# A nanobody against a C-type lectin domain-containing protein from Caenorhabditis angaria

Target sequence: MMRYCISIFVLLTLTEACHPEMKPVTTQAPTTTTTTQATTTTTQGPPCPEDWVESDRIAGTWCLKMVSLTESTYTAGQAACSAIGGVLSSIESPEELTLISSLRLNPSDYIILGAQLTTDCPCTEVLFCSAGACNLQNAFEWTDGFVTGRNLFDEASAGNYGNSLFLSPIDSFHAVQEAMMSATPSEAICAKQGN

Starting nanobody, numbered sequentially along the chain: QVQLQESGGGLVQAGGSLRLSCAASGRAFSLMDMGWFRQAPGKEREFVAAVNGDGGSTYYADSVKGRFTISRDNAKNTVFLQMNSLKPEDTAVYYCAGDVLFGEDVEGSVPKYWGKGTQVTVSS

A model of the two together, with the target as the first chain:
Amino acid sequence: MMRYCISIFVLLTLTEACHPEMKPVTTQAPTTTTTTQATTTTTQGPPCPEDWVESDRIAGTWCLKMVSLTESTYTAGQAACSAIGGVLSSIESPEELTLISSLRLNPSDYIILGAQLTTDCPCTEVLFCSAGACNLQNAFEWTDGFVTGRNLFDEASAGNYGNSLFLSPIDSFHAVQEAMMSATPSEAICAKQGN
Amino acid sequence: QVQLQESGGGLVQAGGSLRLSCAASGRAFSLMDMGWFRQAPGKEREFVAAVNGDGGSTYYADSVKGRFTISRDNAKNTVFLQMNSLKPEDTAVYYCAGDVLFGEDVEGSVPKYWGKGTQVTVSS
Repeated sequence: MMRYCISIFVLLTLTEACHPEMKPVTTQAPTTTTTTQATTTTTQGPPCPEDWVESDRIAGTWCLKMVSLTESTYTAGQAACSAIGGVLSSIESPEELTLISSLRLNPSDYIILGAQLTTDCPCTEVLFCSAGACNLQNAFEWTDGFVTGRNLFDEASAGNYGNSLFLSPIDSFHAVQEAMMSATPSEAICAKQGN
Repeated sequence: QVQLQESGGGLVQAGGSLRLSCAASGRAFSLMDMGWFRQAPGKEREFVAAVNGDGGSTYYADSVKGRFTISRDNAKNTVFLQMNSLKPEDTAVYYCAGDVLFGEDVEGSVPKYWGKGTQVTVSS
């Protein structure tokens, strides 16, 4: 189990605790907590709102919803998702990839993902970058709070990457400078934690 | 995974014509924007033409407009490049490209999938 924070071996090494899960319980009258478990004995409504779709992630149920974009940028995508109570989504598994692809509003649209370049892999070039050891498999981190997803990049670009990550209509990952997408119709996949 | 295989290259006299074909394998061909690129000896690979997945929009490099026509047959998973009025400057290895970023910056596009290339030589 393991929580928490994260890594190839997840929680082993990162740091101490964040515990994380964080979690401990530490706290003030821990027994009462809160234990939260108690809070869930009552009848609950569905994990996701009616117009969102459930996705089972390692950390629990998340909710996904696709929205149209008028501008194919990370900032516009986060703004569109924030407007409906979510954030741009990662893709945690092949099953989630299939689910996200099935949510396309237009089958020909690209999907911008919730990923940003790590500080070790900056990109200021016009089309793409190739800096040292940076490539599609290692240049990005997910921005919806999840740690993994690198195993979905089953094709390594030859060291090329850009500042934004898109899923093409055939579900291939494109790491490109978002400026190249200015005339390319795109959608945003939004995520939020379920109840 | 997409695999691309070009055919139809060869030697032709200036002013002549050739038709290149690219067979694609893999799923969802009709959603994939396709293109042709070329690389002459000692030069960088350059964009030639692109066509969107449904075949409704095409783009061409200025150097080939009016002489080359890109098309596709989605029933056969094939994209074509008809090259007319060939010039010695068209001599290059021609590459089929898949999952091309289609739009205003197509000439700067870096396609996801590449074929092995086919040689076109235009003699003067």

All structures and outcomes here are computed, and none has been confirmed by experiment.

## CDR1 and CDR3 on the target surface

Trial 1 introduces L31F, D99R and V110I into the starting design, and predicted affinity is far lower. Originally, binder Leu31 rests on target Pro107 and binder Val110 on target Phe128, while binder Asp99 hydrogen-bonds to target Ser168 and His174. The variant cannot be placed reliably. Replacing a short hydrogen-bond acceptor with a long, positive donor is a plausible cause, but the mutations cannot be separated.

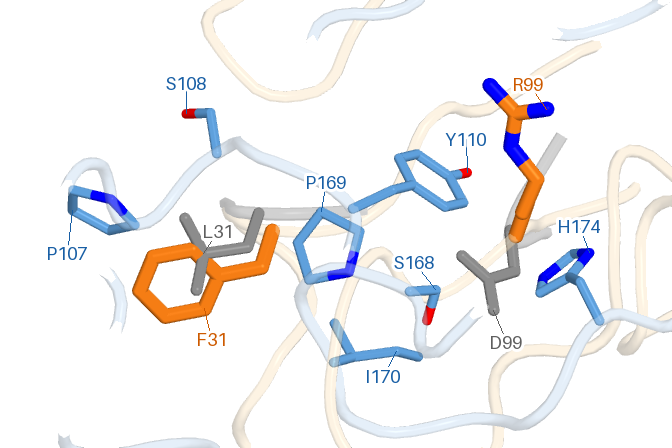
D99R and L31F, overlaid on the earlier pose near target Pro107, Ser168 and His174, with old side chains gray, new ones orange and target residues blue. Each close-up shows one of several predicted models, with close polar atoms joined by dashes; some don't hold up in repeat predictions, and the text doesn't count them.

Trial 2 combines L101N, F102L and D105E, for a large predicted loss. Binder Leu101 normally sits among target Tyr110, Val176, Met180 and Met181. The backbone of binder Phe102 hydrogen-bonds to target Thr184, and binder Asp105 grazes Met180. The new pose is uncertain, though polar asparagine probably suits that hydrophobic patch poorly.

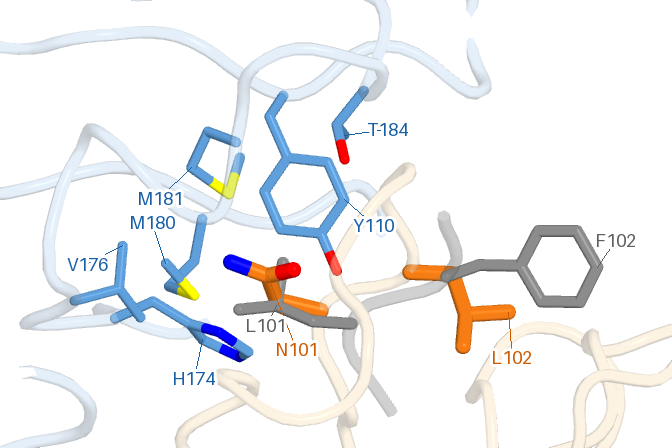
L101N and F102L near target Tyr110, Val176, Met181 and Thr184.

In trial 3, V110T alone ranks far worse. Threonine keeps valine's shape but puts a hydroxyl in place of a methyl, which may weaken the contact with target Phe128 in this design. With no dependable pose, that remains a guess.

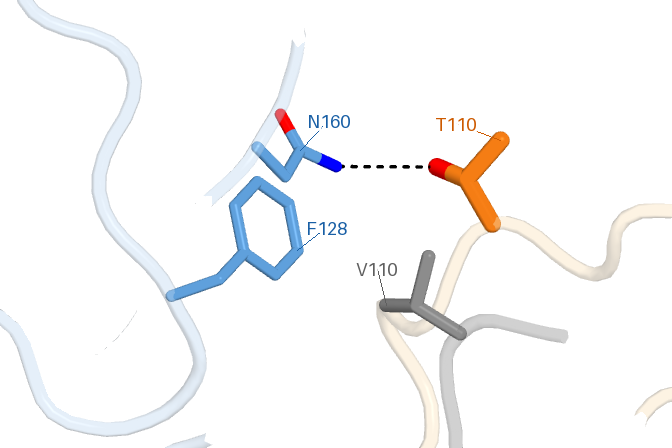
V110T near target Phe128 and Asn160.

Trial 4 makes F102V and brings a predicted gain. The backbone hydrogen bond to target Thr184 gives way to a faint contact, so the contacts do not explain the improvement. This becomes the best design so far.

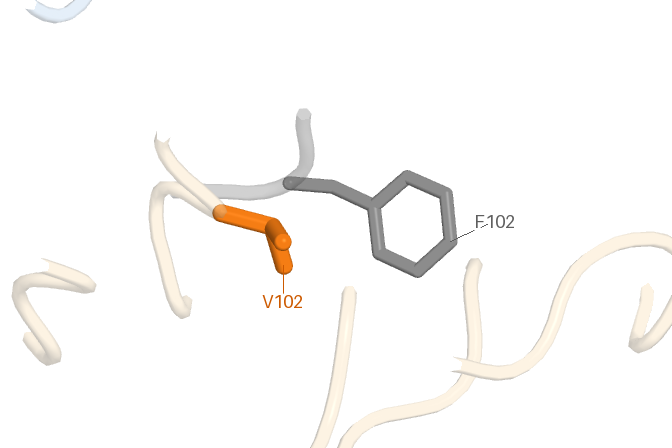
F102V, with no target residue close enough to be drawn.

## The middle and end of CDR3

Trial 5 adds G103F, G108R and K112T, and predicted affinity is lower. Where the glycines made only glancing contact, binder Phe103 now lies against target Leu127 and Met180, and binder Arg108 against Met180. However, binder Lys112 had a salt bridge to target Asp154 and hydrogen bonds to Ser157 and the Phe173 backbone. Threonine trades these for contact with target Ala156 and a hydrogen bond to His174. Binder Glu104 also loses its hydrogen bond to target Ser182. The polar losses may outweigh the added packing, and the mutations are dropped.

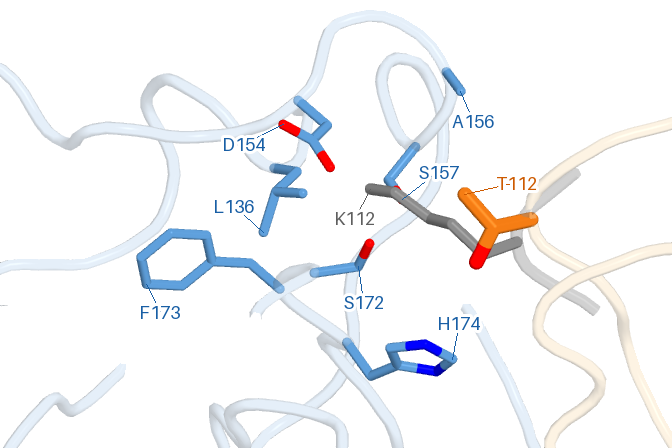
K112T near target Asp154, Ala156, Ser157 and His174.

With G103K, G108L and V110T, trial 6 ranks better. Binder Leu108 settles against target Met180, a natural hydrophobic pairing, while binder Lys103 only skims Met180 and Ser182. Binder position 110, by now just brushing target His174, loses steady contact. Elsewhere, binder Val106 meets target Leu127, binder Leu31 meets target Ser108, and binder Ser109 hydrogen-bonds to His174, although the bond from Glu104 to Ser182 disappears.

All three mutations carry forward, with the credit shared. V110T was costly in trial 3, so its effect seems to depend on the surrounding loop.

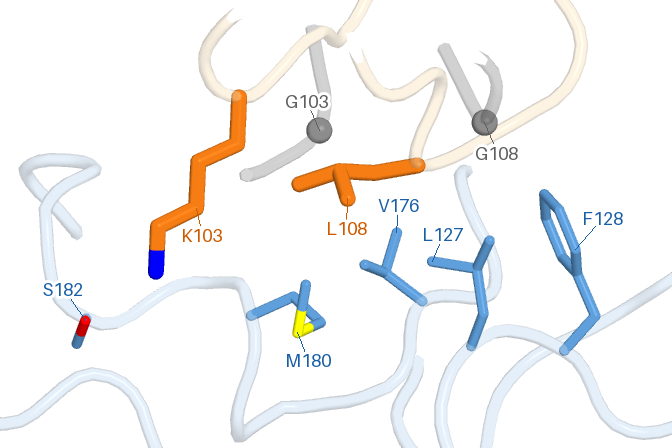
G108L and G103K near target Leu127, Val176 and Met180, with the old binder overlaid on the new pose.

## Contacts across the three loops

Trial 7, A28G in CDR1, leaves predicted affinity about the same. Alanine and glycine both only graze target Ile170, suggesting that the methyl contributes little. Ala28 stays.

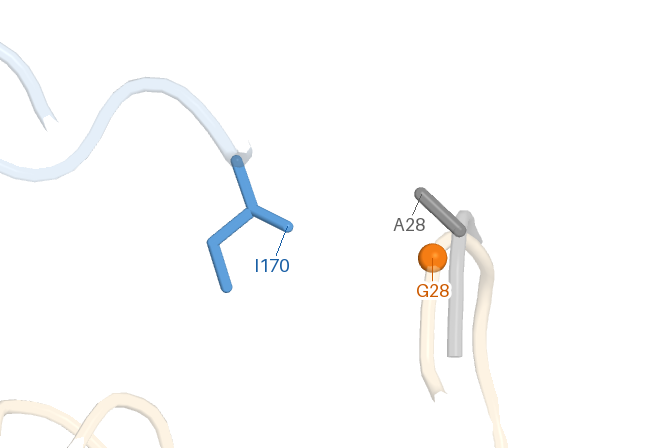
A28G beside target Ile170.

Trial 8 joins G53L, E104G and K112S, and predicted affinity is higher. In CDR2, Leu53 reaches target Ser108, which glycine did not steadily contact and which binder Leu31 now leaves. Binder Lys112 had become only loosely engaged with target Asp154 and Ser172, whereas the shorter serine hydrogen-bonds to Ser172 as binder Asp99 gives up its own bond there. Binder position 104 makes no lasting contact either way.

Binder Lys103 also gains packing against target Met180, and binder Leu108 against Val176. The closer fit may explain the gain, though no mutation is isolated. All three join the best design so far.

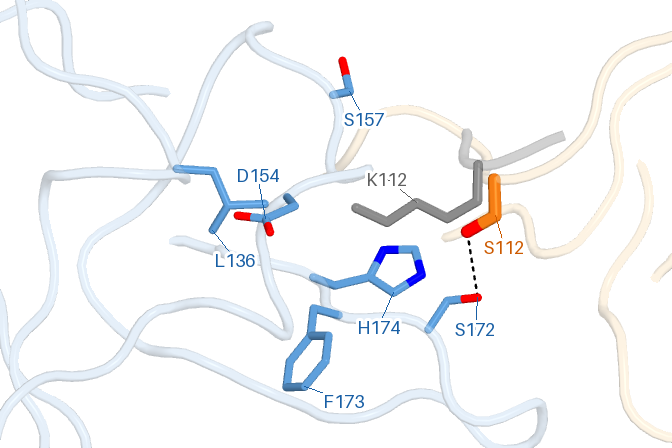
K112S near target Asp154, Ser172 and His174.

A large predicted loss follows L101F, K103S and S109G in trial 9. Binder Phe101 keeps leucine's partners, target Tyr110, Val176 and Met181. But binder Ser103 no longer reaches target Met180, and binder Gly109 lacks the hydroxyl to bond with His174. Binder Val106 and Leu108 also lose target Leu127 and Val176, respectively, suggesting a broadly loosened loop.

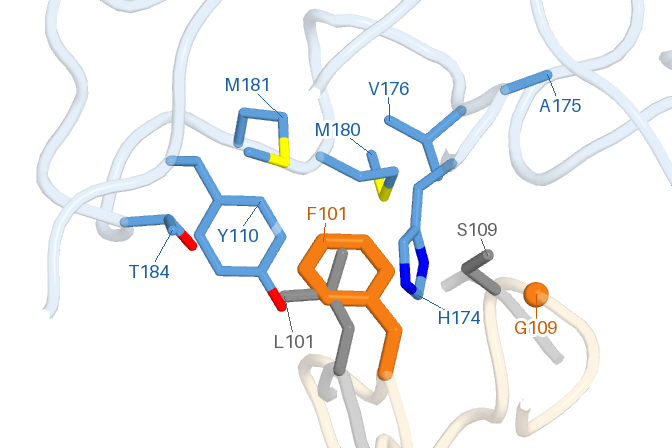
L101F and S109G near target Tyr110, His174, Val176 and Met181.

## Around target Ser168, Ile170 and His174

Trial 10 makes L31I, D99K and Y113E, and ranks far worse. In the best design so far, binder Leu31 touches target Pro107, and binder Asp99 and Tyr113 both lie against Ile170. The variant has no trustworthy pose. Lysine cannot accept hydrogen bonds as aspartate can from target Ser168 and His174, and glutamate replaces a ring with a charge beside hydrophobic Ile170. Either could matter.

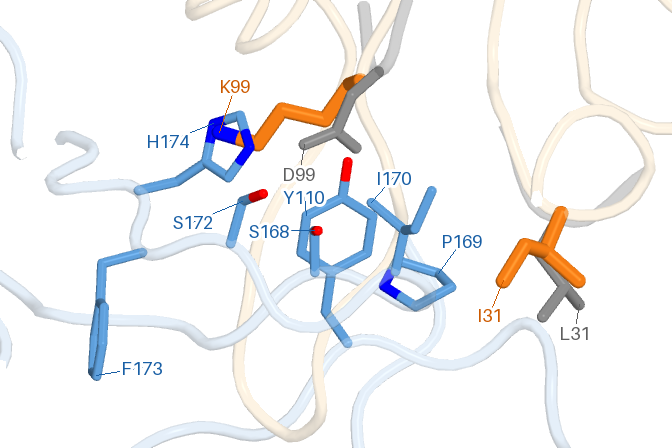
D99K and L31I near target Ser168, Ile170 and His174, overlaid on the earlier pose.

Predicted affinity is also far lower in trial 11, with L31F, D99S and L108M. These alter the contacts with target Pro107, with Ser168 and His174, and with Val176 and Met180, respectively. The variant's placement is uncertain. Serine remains polar but may be too short to reproduce the bonds of binder Asp99.

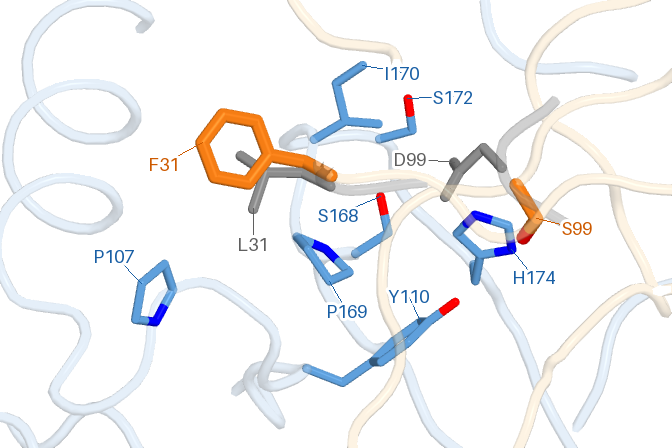
L31F and D99S near target Pro107, Ser168 and His174, overlaid on the earlier pose.

Trial 12 brings D99N, L101V and K103Y, another large predicted loss, again without a reliable pose. Asparagine preserves aspartate's size but removes its charge beside target His174. Valine shortens the reach toward target Tyr110, Val176 and Met181, and tyrosine adds bulk near Met180. Every Asp99 replacement has fared badly, hinting that the carboxylate matters, but each came with other mutations.

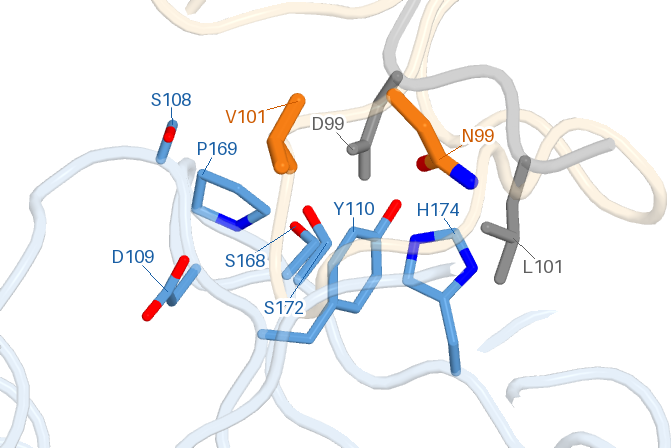
D99N and L101V near target Tyr110, Ser168 and His174, overlaid on the earlier pose.

## CDR3 and the surface around target Val176

In trial 13, V106P, E107P and L108P together rank far worse. Binder position 106 loses target Leu127, and 107 loses its slight contact with Phe128. Binder position 108 retains target Met180 but releases Val176. New hydrogen bonds, from binder Asp99 to target Ser172 and binder Lys103 to target Thr184, do not compensate. Consecutive prolines restrict the backbone and may hold the loop in an unsuitable shape.

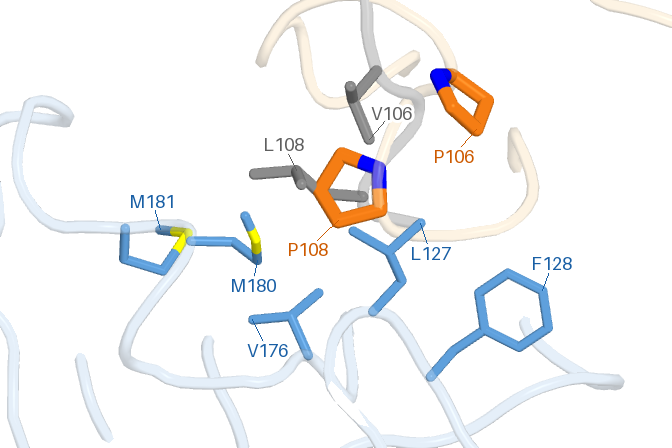
L108P and V106P near target Leu127, Val176 and Met180.

Trial 14, T110G, gives a predicted loss. Both residues merely brush target His174, and binder Leu101 even gains contact with it, so the contacts offer no explanation. Glycine may make the loop too flexible.

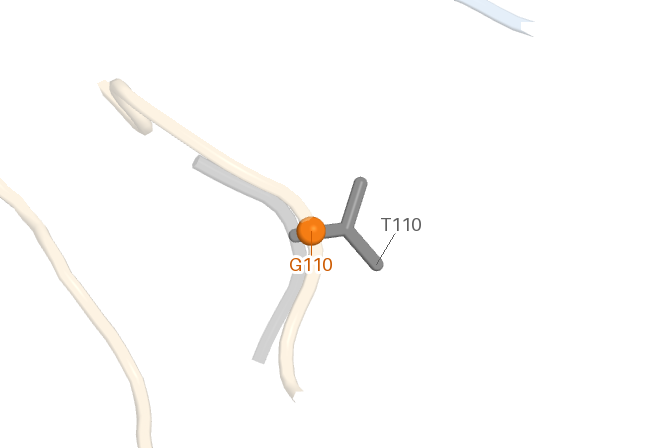
T110G, with no target residue near enough to be drawn.

For L31F, L101D and S109N in trial 15, predicted affinity is far lower. The original binder residues touch target Pro107, the hydrophobic patch and His174, respectively, but the variant's pose is unresolved. Burying aspartate beside target Val176 and Met181 would probably be costly, though the other mutations may contribute.

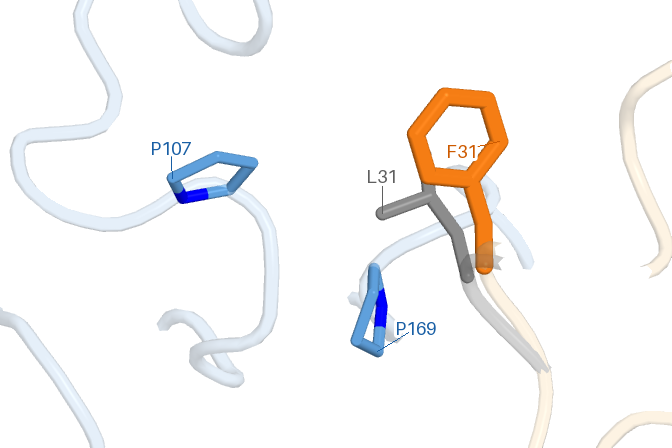
L31F near target Pro107 and Pro169, overlaid on the earlier pose.

Trial 16 makes L101F alone, and it ranks far worse. The ring keeps target Tyr110, Val176 and Met181 and adds His174, while binder Leu108 shifts from Val176 to Leu127. Position 108 lost Val176 in trial 9 too, suggesting that the larger ring crowds its neighbour. Hydrophobicity alone appears insufficient here.

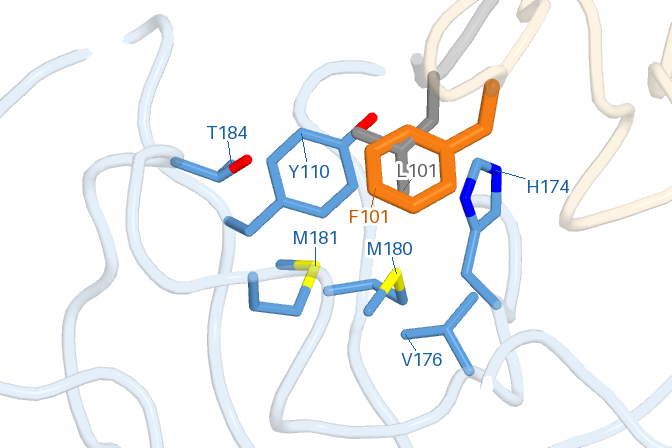
L101F among target Tyr110, His174, Val176 and Met181.

## The whole interface

The best design overall comes from trial 8 and carries G53L, F102V, G103K, E104G, G108L, V110T and K112S. Its predicted affinity is far higher than the starting design's, and its modelled interface is confident.

Final sequence: QVQLQESGGGLVQAGGSLRLSCAASGRAFSLMDMGWFRQAPGKEREFVAAVNLDGGSTYYADSVKGRFTISRDNAKNTVFLQMNSLKPEDTAVYYCAGDVLVKGDVELSTPSYWGKGTQVTVSS

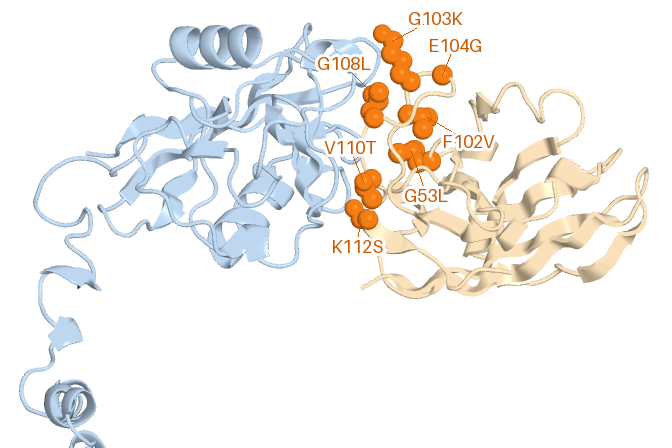
The final complex, with the target pale blue, the binder pale orange and side chains that differ from the start as orange spheres.

The predictions favor aliphatic side chains over the target's hydrophobic patch: binder Leu101 against Tyr110, Val176 and Met181, and binder Leu108 against Val176 and Met180. Binder Lys103 and Val106 extend this cover to target Met180 and Leu127. Beside the patch, they favor short polar groups, with binder Asp99 bonding to target Ser168 and His174, binder Ser109 to His174, and binder Ser112 to Ser172.

Binder Arg27, Ala28, Met32 and Tyr113 surround target Ile170, and Arg27 forms a salt bridge with target Asp171. Binder Leu31 and Leu53 cover target Pro107 and Ser108. Most of these preferences rest on modelled contacts or grouped mutations.

Single mutations support valine over phenylalanine at binder position 102, and argue against phenylalanine at 101 and glycine at 110. With less certainty, the predictions also discourage replacing Asp99, putting polar or shorter residues at 101, and filling 106 to 108 with prolines.